Sequence changes in an antibody Fv modelled against a Clp ATPase C-terminal domain

The starting design is an antibody Fv that sits across a loop and the neighbouring helices of its target, a Clp ATPase C-terminal domain-containing protein from Actinomycetes. All structures and outcomes here are computer predictions, and none has been measured. Residues are numbered sequentially along each chain shown, not by an antibody scheme.

Target: MRITLTVTDTARSWLADAGYDPVFGARPLRRLVQTAIGDPLTRELLAGTVRDGDNVLVDVTPNQHGLAVRKA

Starting design: VH: QVQLVQSGAEVKKPGASVKVSCRASGYSFTNALFSWVRQAPGQGLEWMGWIIVSDDDIDYSQKLQGRVTMTTDTSTNTVYMELRTLQSDDTAVYYCARNPLGGRRRRGPSNKMVWGQGTTVTVSS VL: DVVMTQSPLSLPVTLGQPASISCRSSQSLLFILGIELLNWFQQGPGQSPRRLIYKASDRASGVPDRFSGSGSGTDFTLKISRVEAEDVGVYYCMQSRSDRYTFGGGTKVEIK

Computed backbone of the complex, before any changes:
């Protein structure tokens, strides 16, 4: 499956703040990315709103409590 | 405020086992990674393993794999490290350390890494 | 396992002068989102360790701004801009890029 992800600067900042952990390791960071990006993307793929070959934007939700994925 | 209080010093004979406890007070016991680190006399720090409490996800150092077991007891907010088949070069101070896992910065408790006071384990015949 | 090599092993410094500690890893510590998974710890005499730096350059809470970290890939540096008496102790780098964390051998900082 080929999906191009563009992560906005605000989404990158949100992830850095949400993932604050003084001994942050690869596995905990991978989990944060899965829950914040991977799971929403999976929902959009299952719903058919994102498909193979799409460009996808990852940005902070309006309420700033998470990230949203949408077709660009 | 999170504090980590470890069990007291232990003296063991070669071949025995030791189980060190690390009791967390404060909140966020289940949303945390706990590490065990030891330091032999006059030596540097040696990482032993970590456990993520909420998922029971664990990894051990390659050197200690097969001899070490880490467990948790959420009813007492305690993490345990058991080291089996002790030898004299296992003599060390054993530290537990807690790291908060990710989450919303504004809503989380203190995100400072916290270390226990250390537990001296002496292995001698 | 990722091998972490620190230099120097001993670093005598004059109060008020800068100090610099090097850490080199056997593998790149770069991870997703451009994050370098390199940490620095300080251990004063008779004390438990404490974290100074995470993500190669981010200061932990309560760490004075005279401490700074830099570097990327396999080469990292901890700097103390003006050494104070309370900075005496042993400094360790540690990688958390691998699921099996490893420490450097330590650098003893002492006042000469």
């Amino acid at each position: 499956m080929r999906i191009t992800l563009t992560v906005t600067d605000t989404a990158r900042s949100w992830l850095a703040d949400a993932g604050y952990d003084p001994v942050f390791g690869a596995r905990p960071l991978r989990r944060l990315v899965q829950t914040a990006i991977g799971d929403p993307l999976t929902r959009e793929l299952l719903a058919g709103t994102v498909r193979d070959g799409d460009n996808v934007l990852v940005d902070v939700t309006p309420n700033q409590h998470g990230l949203a994925v949408r077709k660009a | 405020q999170v504090q980590l209080v470890q069990s007291g010093a232990e003296v063991k004979k070669p071949g025995a086992s030791v189980k060190v406890s690390c009791r967390a007070s404060g909140y966020s016991f289940t949303n945390a990674l706990f590490s065990w680190v030891r330091q032999a006399p006059g030596q540097g720090l040696e990482w032993m393993g970590w456990i993520i409490v909420s998922d029971d996800d664990i990894d051990y150092s390659q050197k200690l794999q097969g001899r070490v077991t880490m467990t948790t007891d959420t009813s007492t907010n305690t993490v345990y490290m058991e080291l089996r088949t002790l030898q004299s070069d296992d003599t060390a101070v054993y530290y537990c350390a807690r790291n908060p896992l990710g989450g919303r910065r504004r809503r989380g408790p203190s995100n400072k890494m916290v270390w226990g006071q250390g537990t001296t384990v002496t292995v001698s015949s | 396992d990722v091998v972490m090599t620190q230099s120097p092993l001993s670093l005598p410094v004059t109060l008020g002068q800068p100090a610099s500690i090097s850490c080199r890893s056997s593998q790149s510590l770069l991870f997703i989102l451009g994050i370098e998974l390199l940490n620095w710890f300080q251990q004063g005499p008779g004390q438990s360790p404490r974290r100074l730096i995470y993500k190669a350059s981010d200061r932990a809470s309560g760490v004075p701004d005279r401490f700074s970290g830099s570097g990327s890939g396999t080469d990292f540096t901890l700097k103390i801009s003006r050494v104070e008496a309370e900075d005496v102790g042993v400094y360790y780098c540690m990688q958390s890029r691998s699921d099996r964390y490893t420490f450097g051998g330590g650098t003893k900082v002492e006042i000469k």

Heavy-chain CDR3 lies along the target loop at Y20, P22 and V23, while heavy-chain D55 and D57 form salt bridges with target R31 and R27, respectively. Light-chain CDR1 brings hydrophobic side chains against target L15, A26, L29 and V33, and light-chain S96 hydrogen-bonds to the backbone of target F24 and A26. Each mutant is made from, and compared with, the parent sequence, meaning the best design up to that point.

The first mutant changes N to I at position 111 and M to D at position 113 of the heavy chain, and I to L at light-chain position 35. It ranks higher and becomes the parent sequence. The Fv shifts, so that heavy-chain residue 111 moves from target Y20 to D21, and residue 113 exchanges packing against target V23 for a glancing contact with F24. Light-chain residue 35 stays against target L29. Elsewhere, heavy-chain P100 meets target F24, heavy-chain R104 meets target Y20, and heavy-chain G103 pairs its backbone with that of target D21. The gain may come from this reseating of CDR3, although no single replacement can be credited.

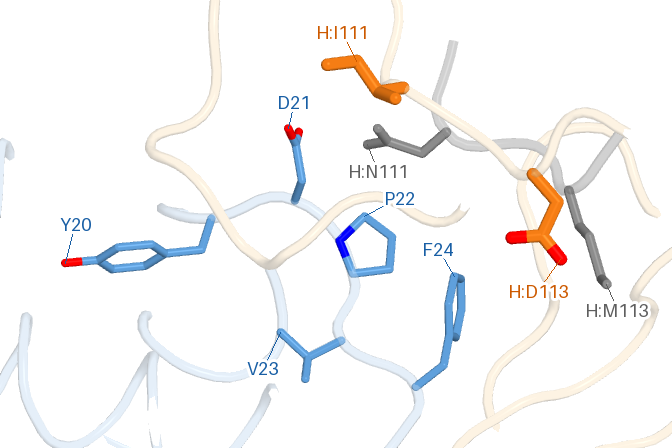
Heavy-chain N to I at position 111 and M to D at position 113, with old side chains gray, new ones orange and target Y20 to F24 blue. Here and below, any dashes link polar atoms that lie close in one sampled model; only those that persist from model to model count as bonds in the text.

With I to V at heavy-chain position 52 and D to E at light-chain position 99, predicted affinity is lower. In the parent sequence, heavy-chain I52 only grazes target R27, whereas light-chain D99 forms salt bridges with target R27 and R30. Glutamate keeps the charge but adds a carbon, which could misplace it between the arginines. The mutant has no reliable modelled position to test this idea.

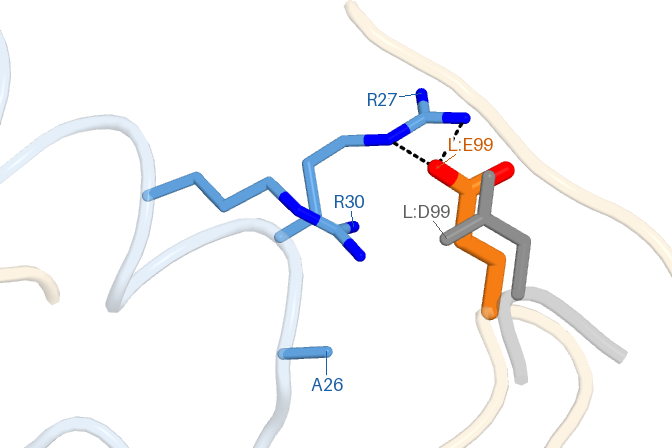
Light-chain D to E at position 99, beside target A26, R27 and R30.

Replacements of P to E at position 100 and G to T at position 102, both in the heavy chain, make the modelled interaction weaker. The proline rests against target F24, and the glycine skims target Y20 to V23 and L32. The new contacts are uncertain. Proline restricts the backbone and glycine permits unusual turns, so losing either might reshape CDR3.

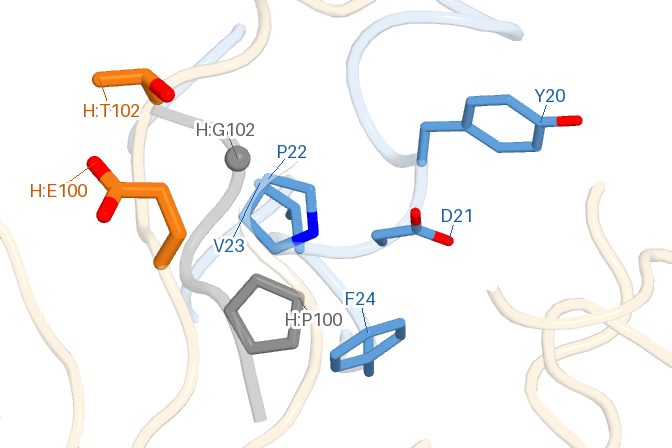
Heavy-chain P to E at position 100 and G to T at position 102, with target Y20 to F24.

A mutant combining heavy-chain I to N at position 52 and N to S at position 99 with light-chain L to I at position 37 ranks lower. Beforehand, heavy-chain I52 is just within reach of target R27, heavy-chain N99 contacts target F24, and light-chain L37 covers target G25 and A26. The shorter serine or differently branched isoleucine may loosen the fit around this loop, but the mutant cannot be placed with confidence.

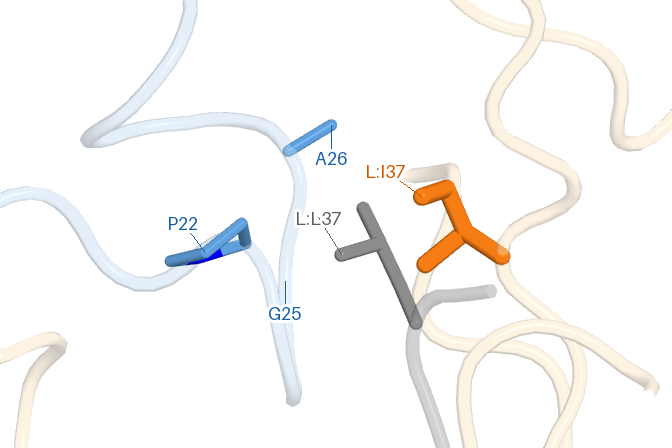
Light-chain L to I at position 37, near target P22, G25 and A26.

Changing G to L at heavy-chain position 102 and Y to G at light-chain position 101 gives a much lower predicted affinity. Both original residues make only faint contacts, the tyrosine with target G25, and the mutant's arrangement is unresolved. The contacts therefore do not explain so large a drop. Crowding at the glycine site or loss of the tyrosine's structural support is possible.

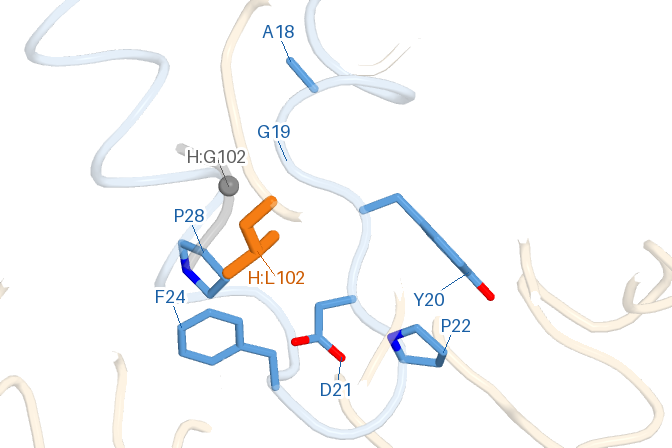
Heavy-chain G to L at position 102, with target A18 to P22, F24 and P28.

After P to A at heavy-chain position 100 and S to N at light-chain position 96, the modelled interaction gets weaker. Alanine lacks the ring that lies against target F24, and asparagine is larger than the serine that bonds to the backbone of target F24 and A26. Either could disturb recognition of the loop, though no dependable structure emerges.

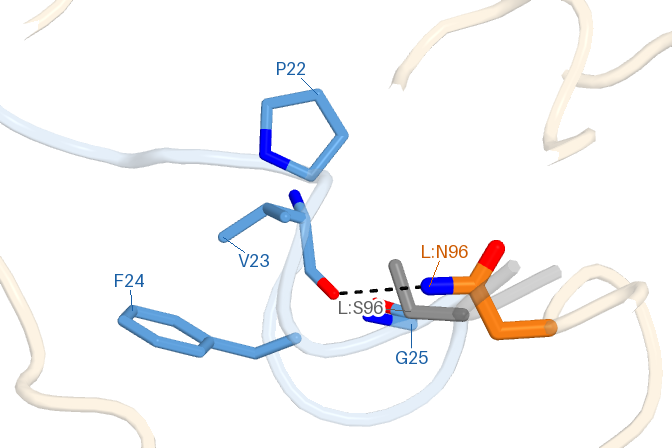
Light-chain S to N at position 96, beside target P22 to G25.

The next mutant carries heavy-chain A to S at position 32 and G to F at position 102, plus light-chain F to D at position 31. It ranks far lower, and its placement is uncertain. Heavy-chain A32 has no consistent target contact, but light-chain F31 lies over target A26, L29 and R30. Aspartate would put a charge on that partly hydrophobic surface, while phenylalanine may be too bulky for the glycine site.

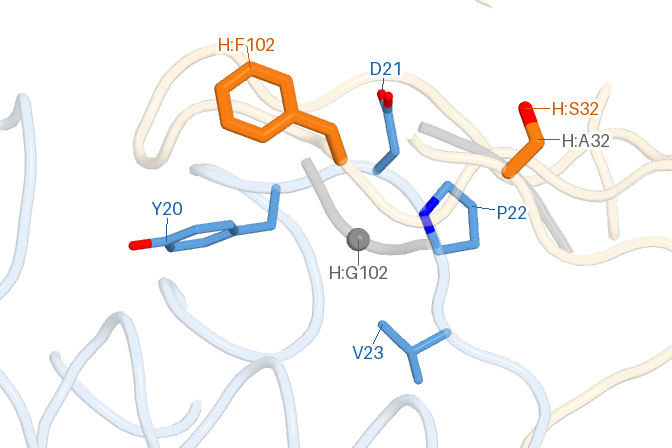
Heavy-chain G to F at position 102 and A to S at position 32, with the mutant laid onto the earlier design's pose beside target Y20 to V23.

Light-chain replacements of F to Y at position 31 and D to Y at position 58 give a higher predicted affinity, and both are carried forward. Light-chain Y31 keeps the ring's contacts with target A26, L29 and R30 and adds a hydrogen bond to R30. Light-chain Y58 reaches target D17, where the aspartate had no steady partner, and may also relieve repulsion between acids. Heavy-chain CDR3 adjusts too: its R106 gains a salt bridge and a backbone hydrogen bond to target D17, and its R104 takes over from G103 in pairing with the backbone of target D21, releasing target Y20 and H65. Either tyrosine, or both, could account for the gain.

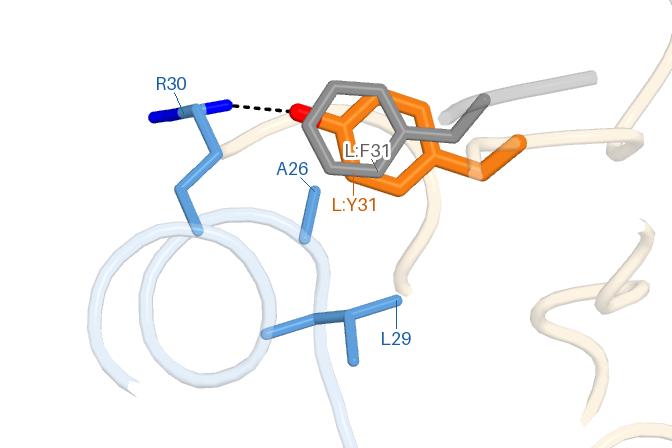
Light-chain F to Y at position 31, with target A26, L29 and R30.

With K to R at heavy-chain position 112 and K to L at light-chain position 55, the modelled interaction gets much stronger, and this mutant becomes the parent sequence. Heavy-chain residue 112 has no steady target contact in either form. At light-chain position 55, lysine bonds to the backbone of target A16 and contacts V23, whereas leucine simply rests against A16. Light-chain L33 gains contact with target V7 and V33, and light-chain L35 with target R12, although some heavy-chain contacts go, including the salt bridge from R106 to target D17. Removing a partly buried charge may let the light chain settle more closely, but the two replacements are not tested separately.

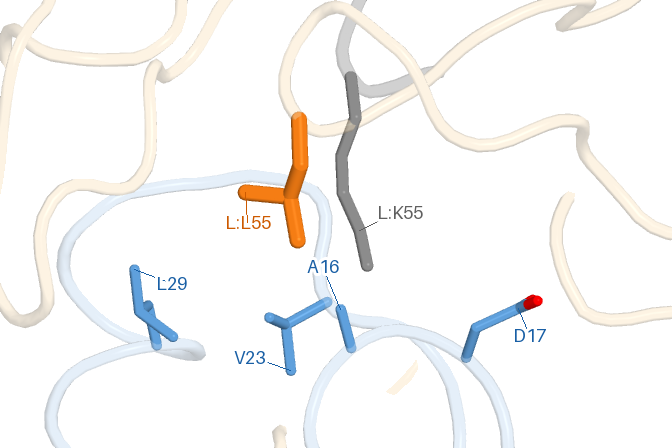
Light-chain K to L at position 55, near target A16, D17, V23 and L29.

Heavy-chain I to Y at position 52, together with light-chain Y to K at position 54 and S to H at position 96, produces a mutant that ranks far lower. In the parent sequence, light-chain Y54 lies against target P22 and F24 and hydrogen-bonds to target D17 and the A16 backbone. A flexible lysine is unlikely to do both jobs. The other replacements add rings near target R27 and the loop backbone, with unclear effect because the complex is not reliably modelled.

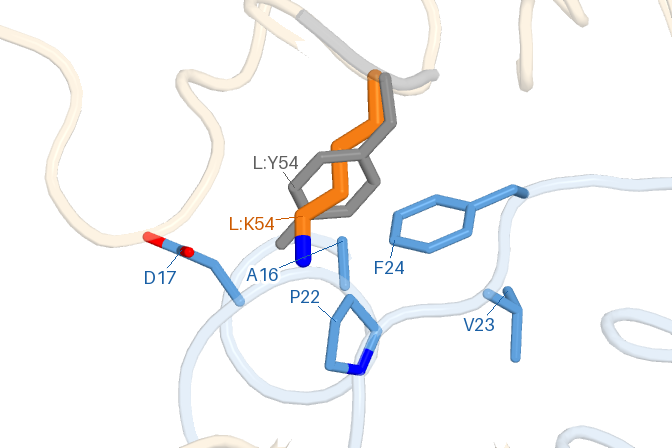
Light-chain Y to K at position 54, with the mutant laid onto the earlier design's pose near target A16, D17 and P22 to F24.

When the light chain takes L to F at position 33 and R to D at position 97, predicted affinity is much lower. The phenylalanine keeps the leucine's contacts with target V7, V33 and I37, adds L15, and bonds through its backbone to target R12. Light-chain residue 97 only brushes target A26 in either form. However, light-chain Y54 loses its bond to target A16, and light-chain Y58 leaves target S13. The larger ring or the charge reversal may displace these tyrosines, so added local contact need not help the whole interface.

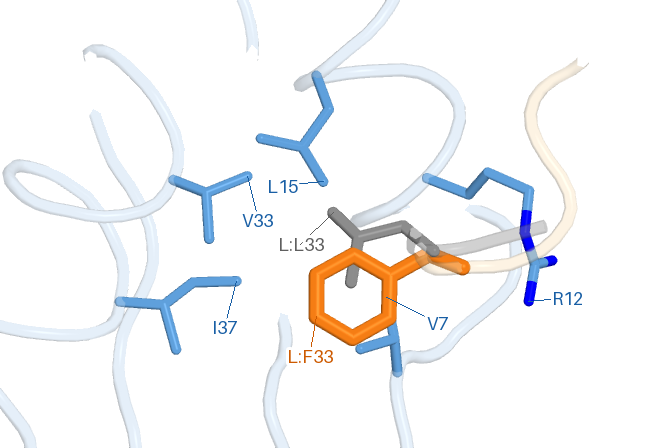
Light-chain L to F at position 33, among target V7, R12, L15, V33 and I37.

A mutant with heavy-chain D to T at position 57 and G to Q at position 102, and light-chain L to Y at position 55, ranks lower. The tyrosine keeps target A16, reaches V23 and L29, and bonds to the V23 backbone. Against this, threonine gives up the salt bridge to target R27, glutamine makes only slight contacts, and light-chain L37 loses target G25. The missing charge pair plausibly contributes to the decline.

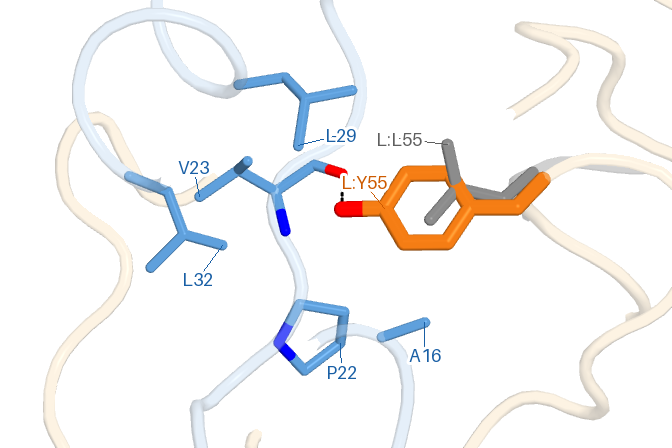
Light-chain L to Y at position 55, with target A16, P22, V23, L29 and L32.

Pairing R to G at heavy-chain position 105 with Y to H at light-chain position 58 makes the modelled interaction much weaker. The arginine lies along target W14 and Y20 and hydrogen-bonds to the backbone of target G19 and H65, and glycine keeps none of this. Histidine retains target A16 but loses the tyrosine's contacts with S13 and D17, including the hydrogen bond to S13. Both sites appear to benefit from long side chains that combine packing with hydrogen bonding.

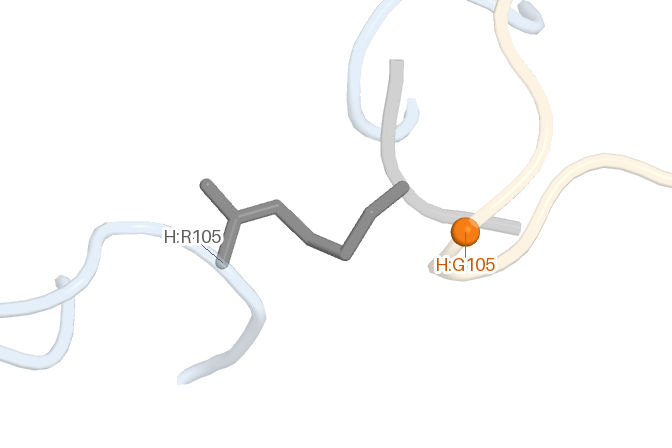
Heavy-chain R to G at position 105, with the old binder laid onto the new pose and no target residue close enough to be drawn.

Heavy-chain G to F at position 102 and R to Y at position 105, with light-chain S to N at position 96, leave predicted affinity far lower. The Fv shifts, the phenylalanine merely grazes target G19 and Y20, and the tyrosine recovers none of the arginine's contacts. The asparagine keeps the backbone pairing with target A26 and touches G25, but bonds to the backbone of V23 instead of F24. Despite some gains nearby, light-chain Y54 loses target F24 and light-chain Y58 loses its bond to target S13, suggesting a poorer overall seating.

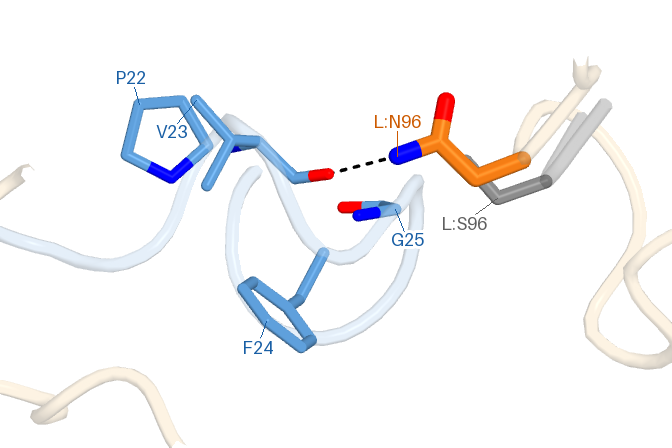
Light-chain S to N at position 96, alongside target P22, V23, F24 and G25.

Another mutant has heavy-chain I to T at position 52 and L to F at position 101, and light-chain Y to H at position 54. It ranks lower. Threonine loses marginal contacts with target R27 and R31, while phenylalanine keeps target R31 and adds P28. Histidine preserves the tyrosine's packing and its bond to target A16, but not the hydrogen bond to target D17. That loss may matter, since the shorter ring lacks tyrosine's projecting hydroxyl.

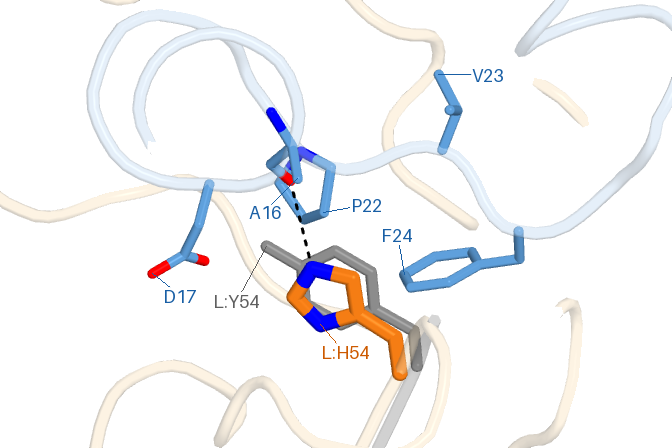
Light-chain Y to H at position 54, near target A16, D17 and P22 to F24.

With R to M at heavy-chain position 112 and I to L at light-chain position 32, the modelled interaction gets far weaker. The isoleucine sits against target L29 and V33, the arginine has no stable target partner, and the mutant yields no trustworthy arrangement. Altered branching or an indirect effect on heavy-chain CDR3 is possible, but the contacts do not account for the size of the loss.

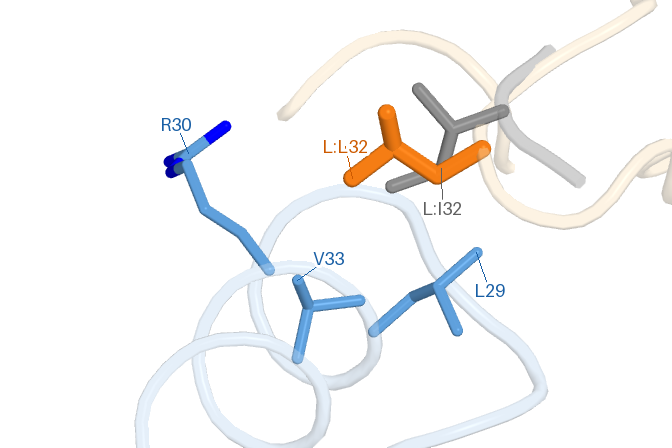
Light-chain I to L at position 32, beside target L29, R30 and V33.

Light-chain I to V at position 32 and S to F at position 96 give a much lower predicted affinity. The smaller valine loses target L29 and scarcely reaches V33. Phenylalanine lies against target F24 and G25 but forfeits the serine's hydrogen bonds. The Fv moves, and although light-chain D99 gains a salt bridge to target R30, heavy-chain P100 and R105 lose target F24 and Y20, respectively. Bulk seems a poor substitute for close backbone bonding here.

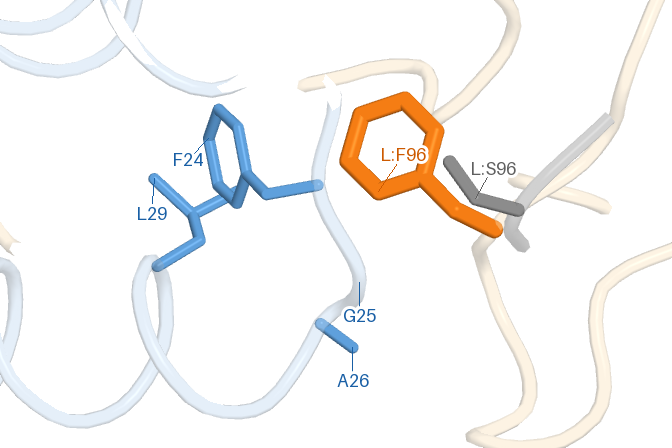
Light-chain S to F at position 96, with target F24, G25, A26 and L29.

The mutant with R to K at heavy-chain position 105 and S to D at light-chain position 96 ranks lower. Lysine keeps target Y20 but loses W14 and the backbone bonds to G19 and H65, which suggests that charge alone cannot replace arginine's flat, hydrogen-donating group. Aspartate retains the pairing with target A26 but bonds to the backbone of G25 instead of F24.

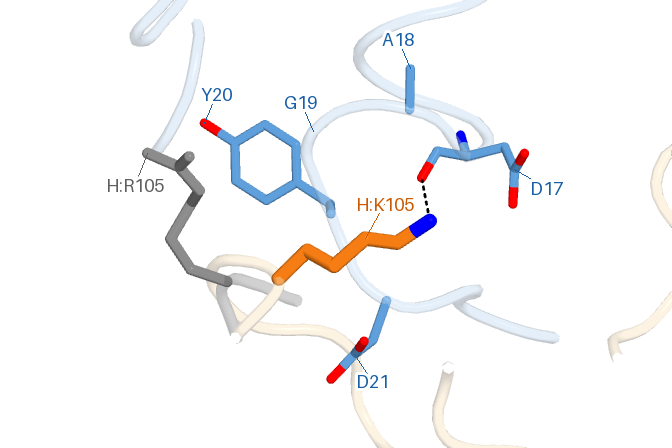
Heavy-chain R to K at position 105, with the old binder laid onto the new pose beside target D17 to D21.

The best design overall is the ninth mutant, which ranks far higher than the start and has a confidently predicted interface. Its heavy chain carries N to I at position 111, K to R at position 112 and M to D at position 113. Its light chain carries F to Y at position 31, I to L at position 35, K to L at position 55 and D to Y at position 58.

Final design: VH: QVQLVQSGAEVKKPGASVKVSCRASGYSFTNALFSWVRQAPGQGLEWMGWIIVSDDDIDYSQKLQGRVTMTTDTSTNTVYMELRTLQSDDTAVYYCARNPLGGRRRRGPSIRDVWGQGTTVTVSS VL: DVVMTQSPLSLPVTLGQPASISCRSSQSLLYILGLELLNWFQQGPGQSPRRLIYLASYRASGVPDRFSGSGSGTDFTLKISRVEAEDVGVYYCMQSRSDRYTFGGGTKVEIK

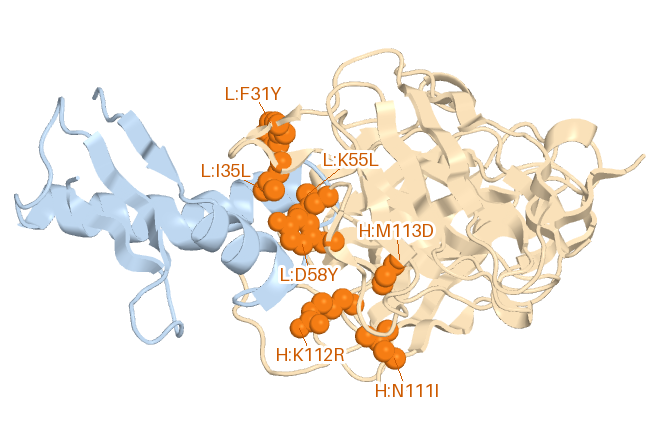
The whole final complex, with the target pale blue, the binder pale orange and side chains that differ from the start as orange spheres.

The predictions favor a binder that follows the target's G19 to G25 loop closely and covers the helices on both sides, although grouped replacements leave each position's preference an inference. At the loop, they favor a small hydrogen-bonding serine at light-chain position 96, proline at heavy-chain position 100 against target F24, glycine at heavy-chain position 102, and arginine at heavy-chain position 105 across target W14 and Y20. The hydrophobic surface formed by target V7, A16, L29, V33 and I37 suits the aliphatic light-chain residues I32, L33, L35, L37 and L55. Light-chain tyrosines at positions 31, 54 and 58 combine packing with hydrogen bonds to target R30, D17 and S13, respectively. Aspartates at heavy-chain positions 55 and 57 and light-chain position 99 complement target R27 and R31, and heavy-chain I111, R112 and D113 may help mainly by shaping CDR3. The predictions argue against enlarging heavy-chain G102 or light-chain S96, reshaping light-chain I32, removing the acids that face the target's arginines, or gaining local packing at the cost of established hydrogen bonds.